Designing an antibody Fv against NifW

The antibody covers a mostly helical surface of the nitrogenase-stabilizing/protective protein NifW. Along one helix, exposed leucines and a glycine lie among positively charged side chains, and beside it sit a phenylalanine and a short loop from nearer the N terminus.

The target sequence is: MISSSPATGILDRLGKASSAEEFFSLLGVEYDPKIVNVARLHILKRMGQYLAQEKFAGAAEPEIRTRCKAMLERAYGDFVASSPIDERVFKVLKDAVSDSKKAAAFVPLSELK

The starting design is: VH: QVQLQESGPGLVKPSETLSLTCTVSGFSLKTSDLHWVRQAPGKGLEWLGVIWSGVFKKYNTPFTSRLTISVDTSKNQFSLKLSSVTAADTAVYYCAREIDFVLDHWGQGTLVTVSS VL: EIVLTQSPDFQSVTPKEKVTITCRASQSINTNLHWYQQKPDQSPKLLIKHASTLQSGIPSRFSGSGSGTDFTLTINSLEAEDAATYYCQQAFDLPLTFGQGTKLEIK

Predicted structure:
Amino acid sequence: MISSSPATGILDRLGKASSAEEFFSLLGVEYDPKIVNVARLHILKRMGQYLAQEKFAGAAEPEIRTRCKAMLERAYGDFVASSPIDERVFKVLKDAVSDSKKAAAFVPLSELK
Amino acid sequence: QVQLQESGPGLVKPSETLSLTCTVSGFSLKTSDLHWVRQAPGKGLEWLGVIWSGVFKKYNTPFTSRLTISVDTSKNQFSLKLSSVTAADTAVYYCAREIDFVLDHWGQGTLVTVSS
Amino acid sequence: EIVLTQSPDFQSVTPKEKVTITCRASQSINTNLHWYQQKPDQSPKLLIKHASTLQSGIPSRFSGSGSGTDFTLTINSLEAEDAATYYCQQAFDLPLTFGQGTKLEIK
């Protein structure tokens, strides 16, 4: 037996993951490594925000796994849409990783130099 | 005004469970990102874990079997339990708020000594 | 996990001198590096975020630079109150990690 508890669920396994990429592997979600390299912790935190809005009353483990997969796919998709090859959009994603997220939100793209 | 304050027993016996509470004010615990960090006397900083948005937890690898982080939004409390402690767990324990993966506000810290 | 190595471990400095502290990451972390100051018996205090952005309320004599694997914290004209231990921290991947610290003392 390799479990660290009597019942190891997907949430426990995700909590023990040693990298962002392990989340994708555990949940079977495909990804572009270029996007994860720039937004990895942002994607995981966004997934957490979606999970915080969920109600878990009575859900069985397969349903919990399916919902976690959907939340990771949704979170990842948010950063795919904001990460085109264009340098302007790439700069916005890079600024979102920095403390200047609100500053980037206050400065329209037309005013960026 | 953002404030964080750690509290708990200063002395814990070996093999027992260390329990700490971080009381917060000036922000919503339910939507906040909170970390525990510790510092052994004379040593550097060691990240223990995080709870994101009051729900999503990640622990540092050495602590995954012993550490529990939780929140009680009704009491504005962020908690740590560390089981099976040894002298190596003697440290000052800090709670810290995260904004965009930066720990911008820290509590004053509380010293926990593990001794017989 | 990502290891951060600071240099030097310790430096004794004269007021008004320029001080440079380095932090090297074991892999590229882009600009996901933050600097903290810790005075004796105090909690850490954020100085620099995202490699080079000065935190509000921090004196302009502090600056940060670097990206990838090599990062620098600079204090342009050291003041007596800058005697402290300085830590870098990466936020590129979990687990979050800190450098071993650089202690600055006043001569």
């Amino acid at each position: 037996m390799i479990s660290s508890s009597p019942a190891t669920g997907i949430l426990d396994r995700l909590g023990k993951a040693s990298s962002a990429e392990e989340f994708f592997s555990l949940l079977g979600v495909e990804y572009d490594p270029k996007i994860v390299n720039v937004a990895r912790l942002h994607i995981l935190k966004r997934m957490g925000q979606y999970l915080a809005q969920e109600k878990f009353a009575g859900a069985a483990e397969p349903e919990i796994r399916t919902r976690c997969k959907a939340m990771l796919e949704r979170a990842y998709g948010d950063f795919v849409a904001s990460s085109p090859i264009d340098e302007r959009v790439f700069k916005v994603l890079k600024d979102a990783v920095s403390d200047s997220k609100k500053a980037a939100a206050f400065v329209p793209l037309s005013e960026l130099k | 005004q953002v404030q964080l304050q750690e509290s708990g027993p200063g002395l814990v016996k070996p093999s027992e469970t260390l329990s700490l509470t971080c009381t917060v004010s000036g922000f919503s615990l339910k939507t906040s990102d909170l970390h525990w960090v510790r510092q052994a006397p004379g040593k550097g900083l060691e990240w223990l874990g995080v709870i994101w948005s009051g729900v999503f937890k990640k622990y540092n690898t050495p602590f995954t079997s012993r550490l529990t982080i939780s929140v009680d939004t009704s009491k504005n409390q962020f908690s740590l339990k560390l089981s099976s402690v040894t002298a190596a767990d003697t440290a000052v324990y800090y709670c810290a708020r995260e904004i965009d993966f930066v720990l911008d506000h820290w509590g004053q810290g509380t010293l926990v000594t593990v001794s017989s | 996990e990502i290891v951060l190595t600071q240099s030097p471990d310790f430096q004794s400095v004269t007021p008004k001198e320029k001080v440079t502290i380095t932090c090297r990451a074991s892999q590229s972390i882009n600009t996901n590096l933050h600097w903290y100051q810790q005075k004796p018996d105090q909690s850490p205090k954020l100085l620099i975020k995202h490699a080079s952005t000065l935190q509000s309320g921090i004196p302009s004599r502090f600056s940060g630079s670097g990206s990838g694997t090599d990062f620098t914290l600079t204090i342009n004209s050291l003041e007596a109150e800058d005697a402290a231990t300085y830590y870098c921290q990466q936020a590129f991947d979990l687990p979050l990690t800190f450098g071993q610290g650089t202690k600055l003392e006043i001569k």

Every structure and change in binding described here is computed, and none is measured. Binder residues are marked HC for the heavy chain or LC for the light chain, and unmarked residues belong to NifW. Numbering is sequential along each chain.

In the starting model, HC Asp33 and HC Glu98 form salt bridges with Lys45, while HC Trp52 and HC Phe101 rest against that lysine and its neighbours. HC Phe56 and HC Lys58 meet Phe23, and the third light-chain loop covers Asn37, Arg40 and Leu41.

True or false: HC Trp52→Tyr with LC Phe92→Tyr would cost some binding. True, predicted binding falls, and the starting design stays. LC Tyr92 adds hydrogen bonds to Asn37 and Arg40, but the smaller ring at HC 52 gives up the tryptophan's contact with Leu44 and Lys45. That loss may outweigh the new bonds, though this mutant cannot separate the edits.

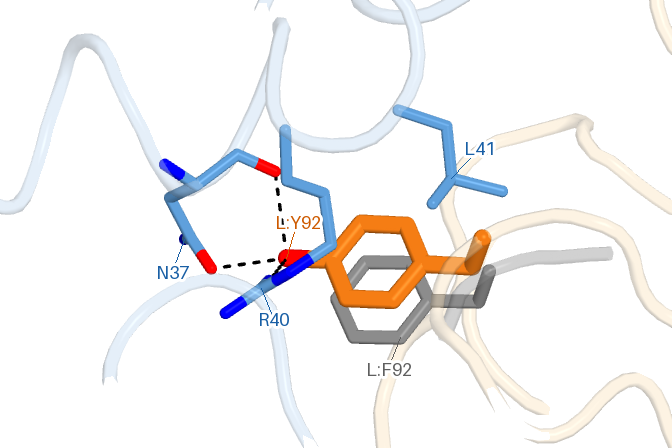
LC Phe92→Tyr beside Asn37, Arg40 and Leu41, with the old side chain gray, the new one orange and target residues blue. Throughout, dashed lines are the polar contacts of just the one model drawn; only those that persist from model to model count as bonds in the text.

Tighter or looser binding after HC Phe101→Pro and LC Phe92→His? Looser, by prediction. The histidine stays against Asn37 and Arg40 and hydrogen-bonds to both. The proline only grazes His42 and Lys45, where the phenylalanine covered these and Leu41, so the missing ring is a plausible cause.

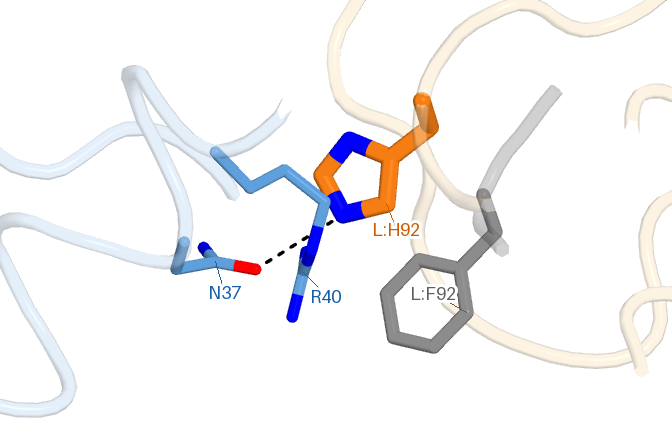
LC Phe92→His beside Asn37 and Arg40.

Could LC Lys49→Arg cost the binder some of its grip? No, the modelled grip stays about as before, and the edit is not kept. This framework position remains positively charged, and neither side chain makes lasting contact with NifW.

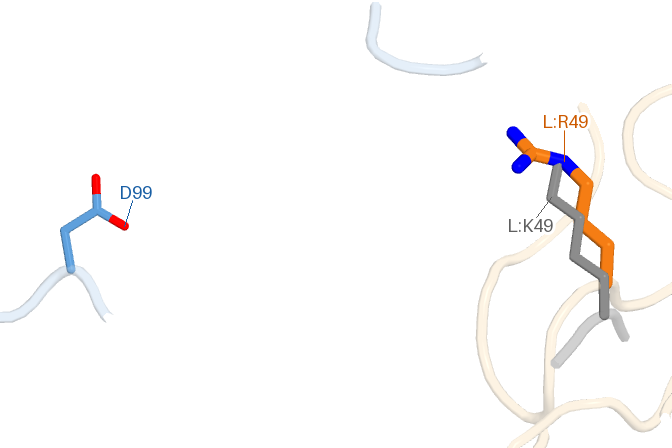
LC Lys49→Arg, shown with Asp99.

Where does the mutant with HC Phe56→Ser and LC His50→Tyr land relative to the best design so far? Below it in predicted binding. In the second heavy-chain loop, serine still touches Gly48 but loses the ring's contacts with Phe23 and Leu51. LC Tyr50 newly reaches Asp86 and Arg88, while the binder moves and HC Lys58 loses its bond to Ala17. Uncovering the hydrophobic patch probably contributes.

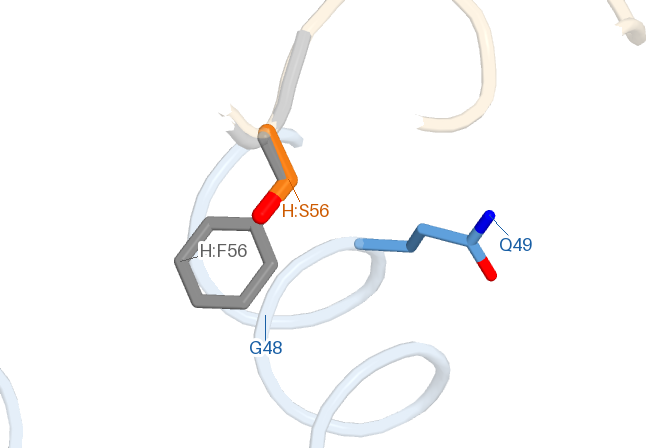
HC Phe56→Ser near Gly48 and Gln49, with the old binder laid onto the new pose.

Are HC Phe101→Trp and LC Leu94→Ser tolerated without loss of affinity? No, predicted affinity drops sharply. Both original residues lie against Leu41, and the mutant has no reliable bound structure from which to read new contacts. A bulkier ring might crowd the helix while serine removes hydrophobic cover, but that is conjecture.

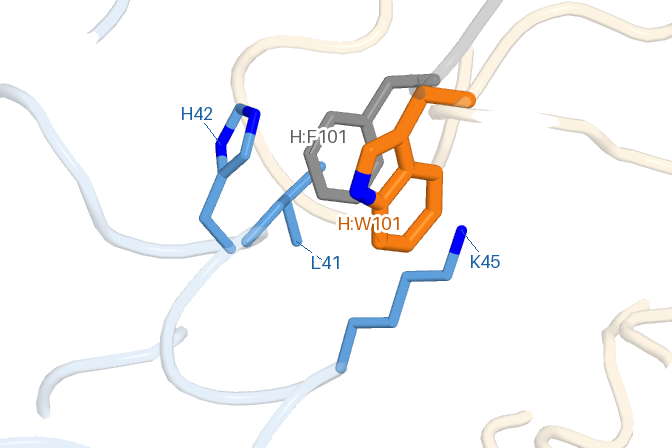
HC Phe101→Trp with Leu41, His42 and Lys45.

Would you expect HC Trp52→Ala, HC Lys57→His, HC Phe101→Arg and LC His50→Tyr to loosen the hold? Yes, the computed hold is much looser, and the binder's placement becomes uncertain. HC Lys57 and LC His50 have little or no target contact to lose. The likelier trouble is removing the aromatic rings around Lys45, one of them in favor of a positive charge that could repel it.

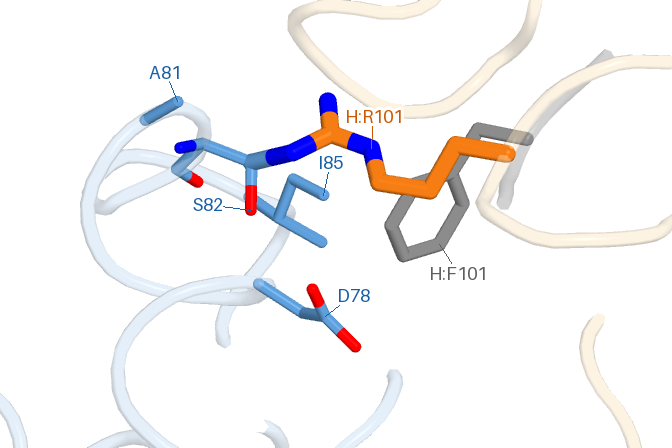
HC Phe101→Arg with Asp78, Ala81, Ser82 and Ile85, the old binder laid onto the new pose.

True or false: binding would suffer from HC Lys58→Asp, HC Asp100→Gln, HC Phe101→Trp and LC Leu94→Ala. True, the predicted loss is large, and no dependable complex emerges. The edits remove the lysine that bonds to the backbone of Gly15 and Ala17, along with a marginally placed aspartate. They also alter the residues covering Leu41 again, which casts suspicion on that pair without isolating it.

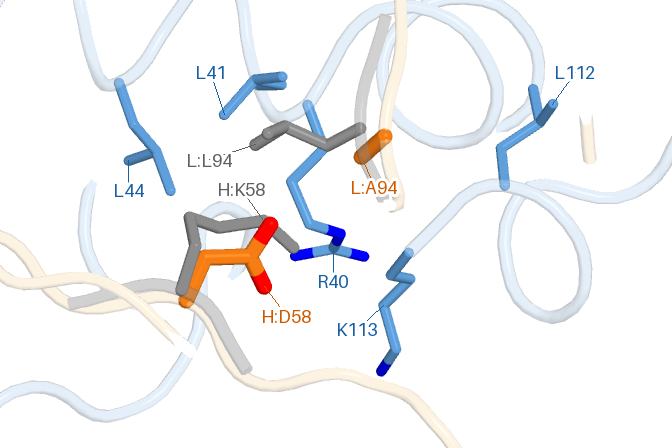
HC Lys58→Asp and LC Leu94→Ala with Arg40, Leu41 and Leu44, the old binder laid onto the new pose.

Tighter or looser after HC Phe56→Leu and LC Thr31→Ser? Tighter in the prediction, and this mutant becomes the best design so far. Leucine keeps Phe23 and Gly48 and adds Met47, and as the binder resettles, HC Val55 takes over the contact with Leu51. LC 31 has no stable contact before or after. A better fit of the branched hydrophobic side chain is therefore the likelier explanation, though neither edit is tried alone.

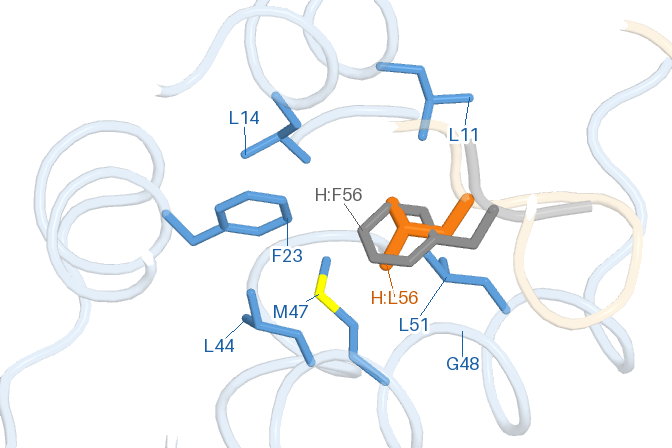
HC Phe56→Leu among Phe23, Met47, Gly48 and Leu51.

Could LC Asn30→Leu and LC Asp93→Glu weaken the grip? No, the predicted grip is much the same, and neither edit is kept here. The longer acid preserves the salt bridge with Arg40, and the leucine finds Glu87 where asparagine had no regular partner. The binder shifts and its heavy chain picks up Lys113, with no evident net benefit.

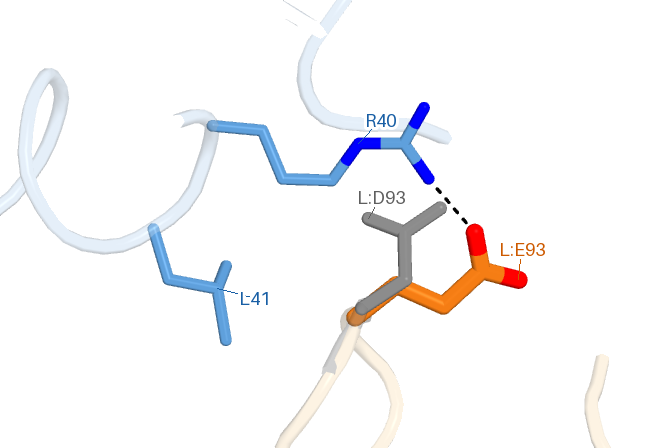
LC Asp93→Glu near Arg40 and Leu41, with the old binder laid onto the new pose.

Where does HC Lys58→Gln land relative to the best design so far? Far above it in predicted binding, so the edit is carried forward. Lysine lies against Gly15 and Ala17 and bonds to the Ala17 backbone. Glutamine bonds to the Leu14 backbone instead and rests on Gly15 and Phe23. A neutral side chain may be cheaper to bury on this partly hydrophobic surface, particularly with Lys16 nearby.

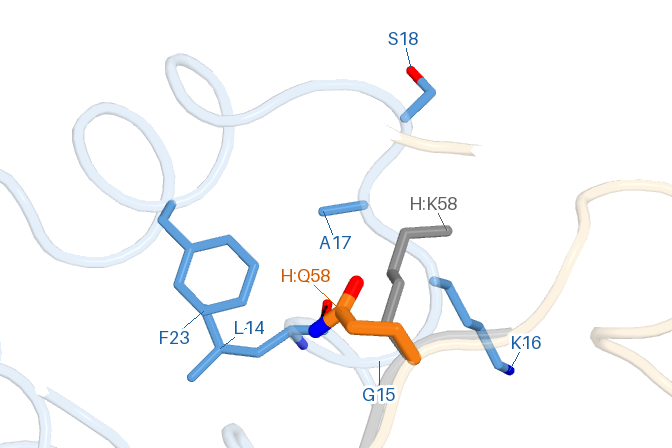
HC Lys58→Gln beside Leu14, Gly15, Ala17 and Phe23.

Is LC Asn30→Leu alone tolerated without loss of affinity? Yes, computed affinity is essentially unchanged, and the edit is left behind. Asparagine only brushes Asn37, whereas leucine meets Leu112 near the end of NifW. Its partner differs from the one it found earlier, suggesting it has no well-defined pocket.

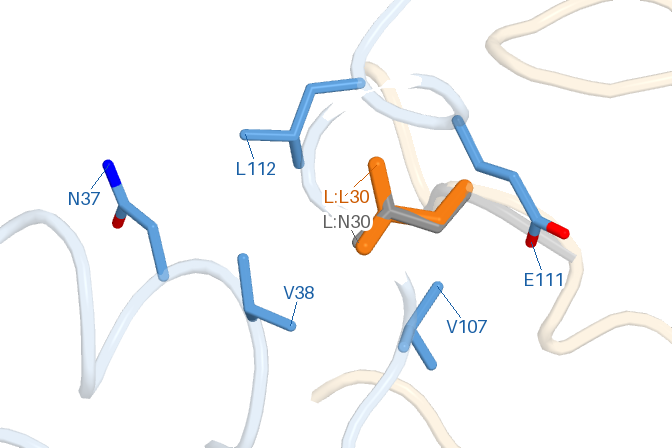
LC Asn30→Leu with Asn37, Val38 and Leu112, the old binder laid onto the new pose.

Would you expect LC Phe92→Tyr alone to loosen the hold? No, the modelled hold is about equal, and the best design so far stands. Tyrosine keeps the packing and backbone hydrogen bond with Arg40 and adds a bond to the Asn37 backbone. That bond may merely repay the cost of taking the hydroxyl out of water.

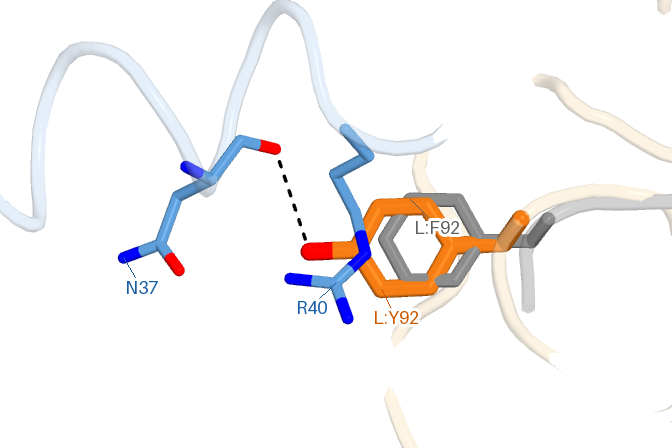
LC Phe92→Tyr beside Asn37 and Arg40.

True or false: HC Val102→Ala, LC Ala91→Ser, LC Phe92→Tyr and LC Asp93→Glu would cost some binding. False; predicted binding improves slightly, and all four are carried forward. Tyrosine again bonds to Asn37. Glutamate keeps the Arg40 salt bridge and the bond to the Ala20 backbone, and remains near the like-charged Glu21. HC 102 stays off the target and LC 91 still only skims Leu41, so the contacts do not single out a cause.

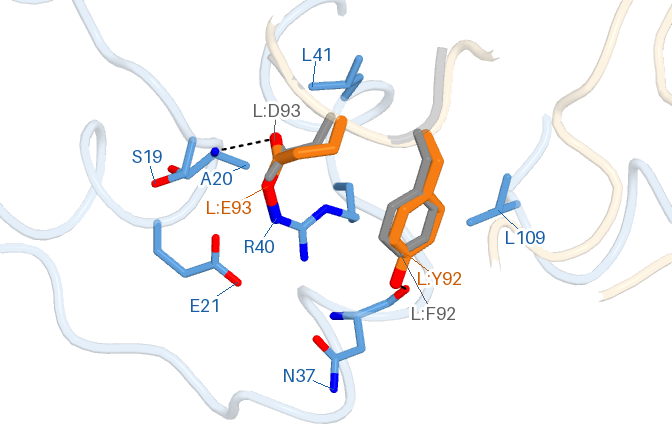
LC Asp93→Glu and LC Phe92→Tyr with Ala20, Glu21, Asn37 and Arg40.

Tighter or looser after HC Leu56→Gln, HC Asp100→Arg, LC Asn32→Met and LC Ser91→Leu? Much looser, by prediction. HC Gln56 bonds to the backbone of Leu44 and Gly48 but abandons Phe23, and HC Gln58 slips off Gly15. From previously marginal positions, the arginine reaches Lys102 and Ala105 and the methionine reaches Phe90, while LC 91 hardly engages. As with serine earlier, a polar residue at HC 56 is a reasonable suspect.

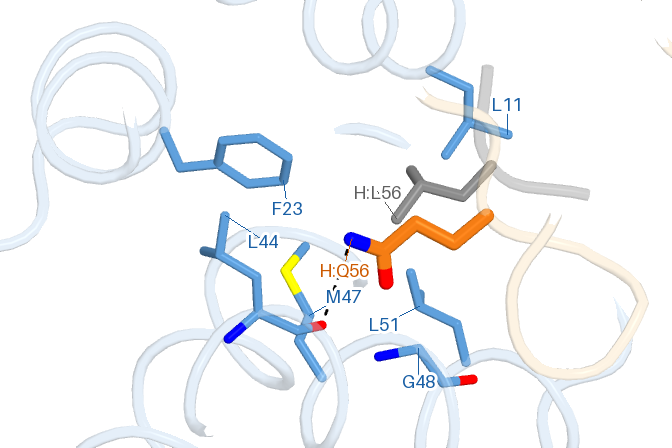
HC Leu56→Gln among Phe23, Leu44, Met47 and Gly48.

Could HC Gln58→Leu, LC Asn30→Leu, LC Ser31→Lys and LC Tyr92→Asn cost some grip? No, the expected grip stays about level, and the mutant is not adopted. HC Leu58 loses the Leu14 bond but still covers Gly15 and Phe23, hinting that shedding lysine's charge matters more than that bond. LC Asn92 gives up the tyrosine's bonds and LC 31 leaves Lys113. New contacts from LC Leu30 to Val38 and HC Asp100 to Lys113 may compensate.

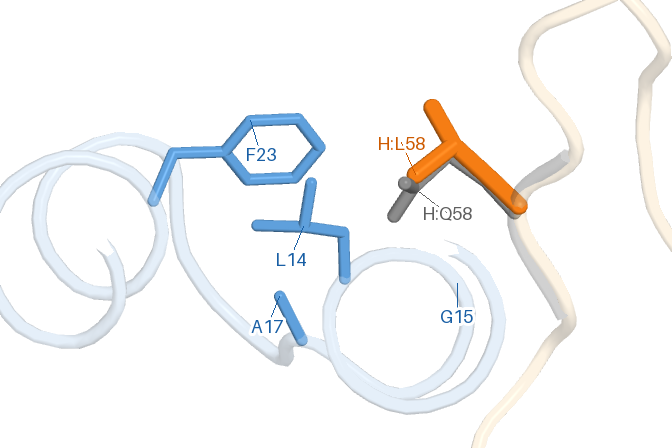
HC Gln58→Leu beside Leu14, Gly15, Ala17 and Phe23.

Where does the mutant with HC Trp52→Tyr, HC Gln58→Leu, HC Glu98→Asp and LC Ser31→Lys land? Its predicted binding is on par with the best design so far, which stays. This time HC Tyr52 holds on to Leu44 and Lys45, so the smaller ring can apparently serve in some settings. The shorter acid still pairs with Lys45, HC Leu58 retains Phe23, and LC Lys31 bonds to Lys113 backbone to backbone.

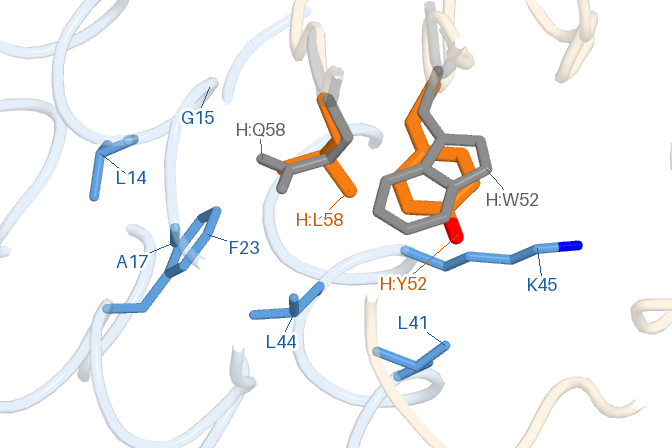
HC Gln58→Leu and HC Trp52→Tyr with Gly15, Phe23, Leu44 and Lys45.

Is LC Tyr92→Gln tolerated without loss of affinity? No, predicted affinity is lost. The tyrosine's bonds to Asn37 and Arg40 give way to glancing contacts, the binder moves, and LC Glu93 lets go of Ser19 and Ala20. The ring seems to steady this loop, although the earlier asparagine mutant suggests that accompanying edits can make up for its absence.

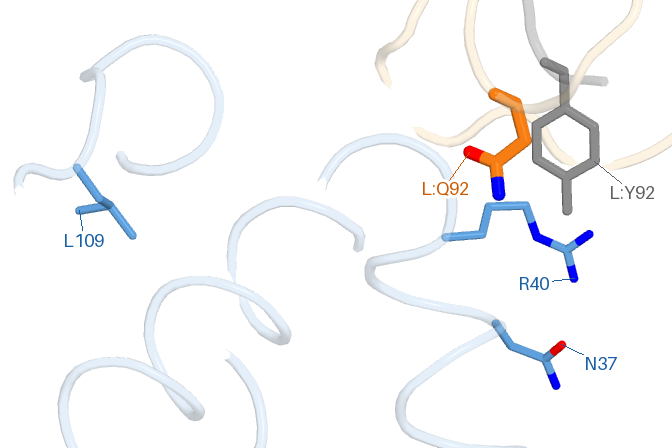
LC Tyr92→Gln with Asn37, Arg40 and Leu109.

Would you expect HC Asp33→Trp to loosen the hold? Yes, the modelled hold loosens greatly. In the first heavy-chain loop, tryptophan lies against Leu44 and Lys45 but cannot replace the aspartate's salt bridge. The binder is repositioned, with HC Trp52 moving from Leu44 to Gly48 and Gln49, and HC Val55 leaving Leu51 and Ala52. Both lost charge and added bulk may be responsible.

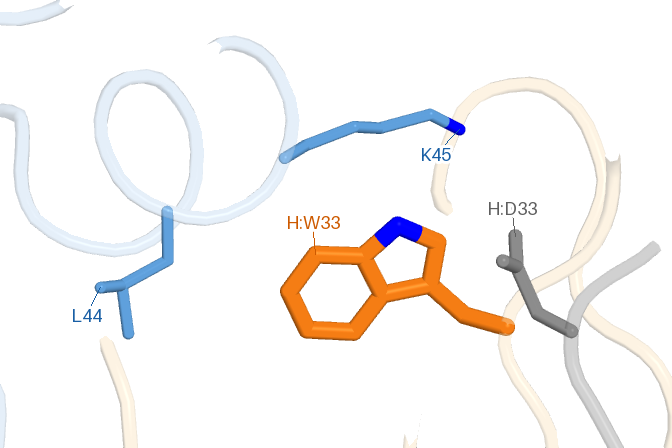
HC Asp33→Trp beside Leu44 and Lys45.

True or false: HC Phe101→Tyr, LC Asn30→Tyr, LC Tyr92→Leu and LC Leu94→His would cost some binding. True, computed binding declines. HC Tyr101 keeps His42 and Lys45 but loses Leu41, which LC His94 still touches. LC Leu92 trades Asn37 and Arg40 for Val38, and in the altered orientation LC Glu93 loses Ser19 and Ala20. The contacts LC Tyr30 gains with Asn37, Val38 and Ala96 apparently do not make up the difference.

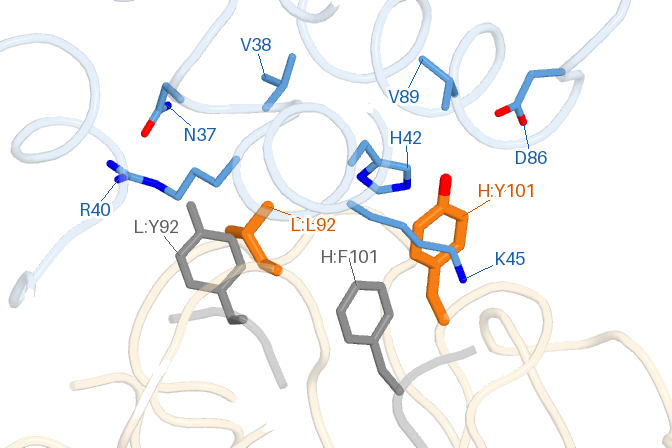
HC Phe101→Tyr and LC Tyr92→Leu with Val38, Arg40, His42 and Lys45.

The best design overall carries HC Phe56→Leu, HC Lys58→Gln, HC Val102→Ala, LC Thr31→Ser, LC Ala91→Ser, LC Phe92→Tyr and LC Asp93→Glu. Its predicted binding is far better than that of the starting design, and its interface is modelled with confidence.

Its sequence is: VH: QVQLQESGPGLVKPSETLSLTCTVSGFSLKTSDLHWVRQAPGKGLEWLGVIWSGVLKQYNTPFTSRLTISVDTSKNQFSLKLSSVTAADTAVYYCAREIDFALDHWGQGTLVTVSS VL: EIVLTQSPDFQSVTPKEKVTITCRASQSINSNLHWYQQKPDQSPKLLIKHASTLQSGIPSRFSGSGSGTDFTLTINSLEAEDAATYYCQQSYELPLTFGQGTKLEIK

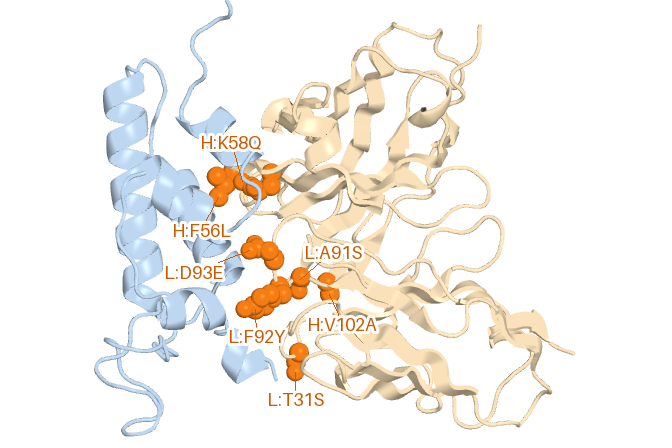
The whole final complex, with NifW pale blue, the binder pale orange and the side chains that differ from the start as orange spheres.

What, then, does NifW want from a binder? Around Lys45, the predictions favor acids at HC 33 and HC 98, flanked by aromatic rings at HC 52 and HC 101. Aspartate at HC 98 and tyrosine at HC 52 are tolerated in one combination. Every mutant that replaces HC Phe101 or LC Leu94, which cover Leu41, fares worse, though always with other edits present.

Near Phe23, the predictions favor a hydrophobic residue such as leucine at HC 56 and an uncharged one at HC 58, where glutamine gives the clearest gain from a single edit. Near Arg40, they favor phenylalanine or tyrosine at LC 92 beside either acid at LC 93.

They argue against tryptophan in place of HC Asp33, polar residues at HC 56, and removing the LC 92 ring without compensation. Extra contacts with the C-terminal stretch of NifW come and go with little predicted benefit, so the surfaces to satisfy first are those around Lys45, Phe23 and Arg40.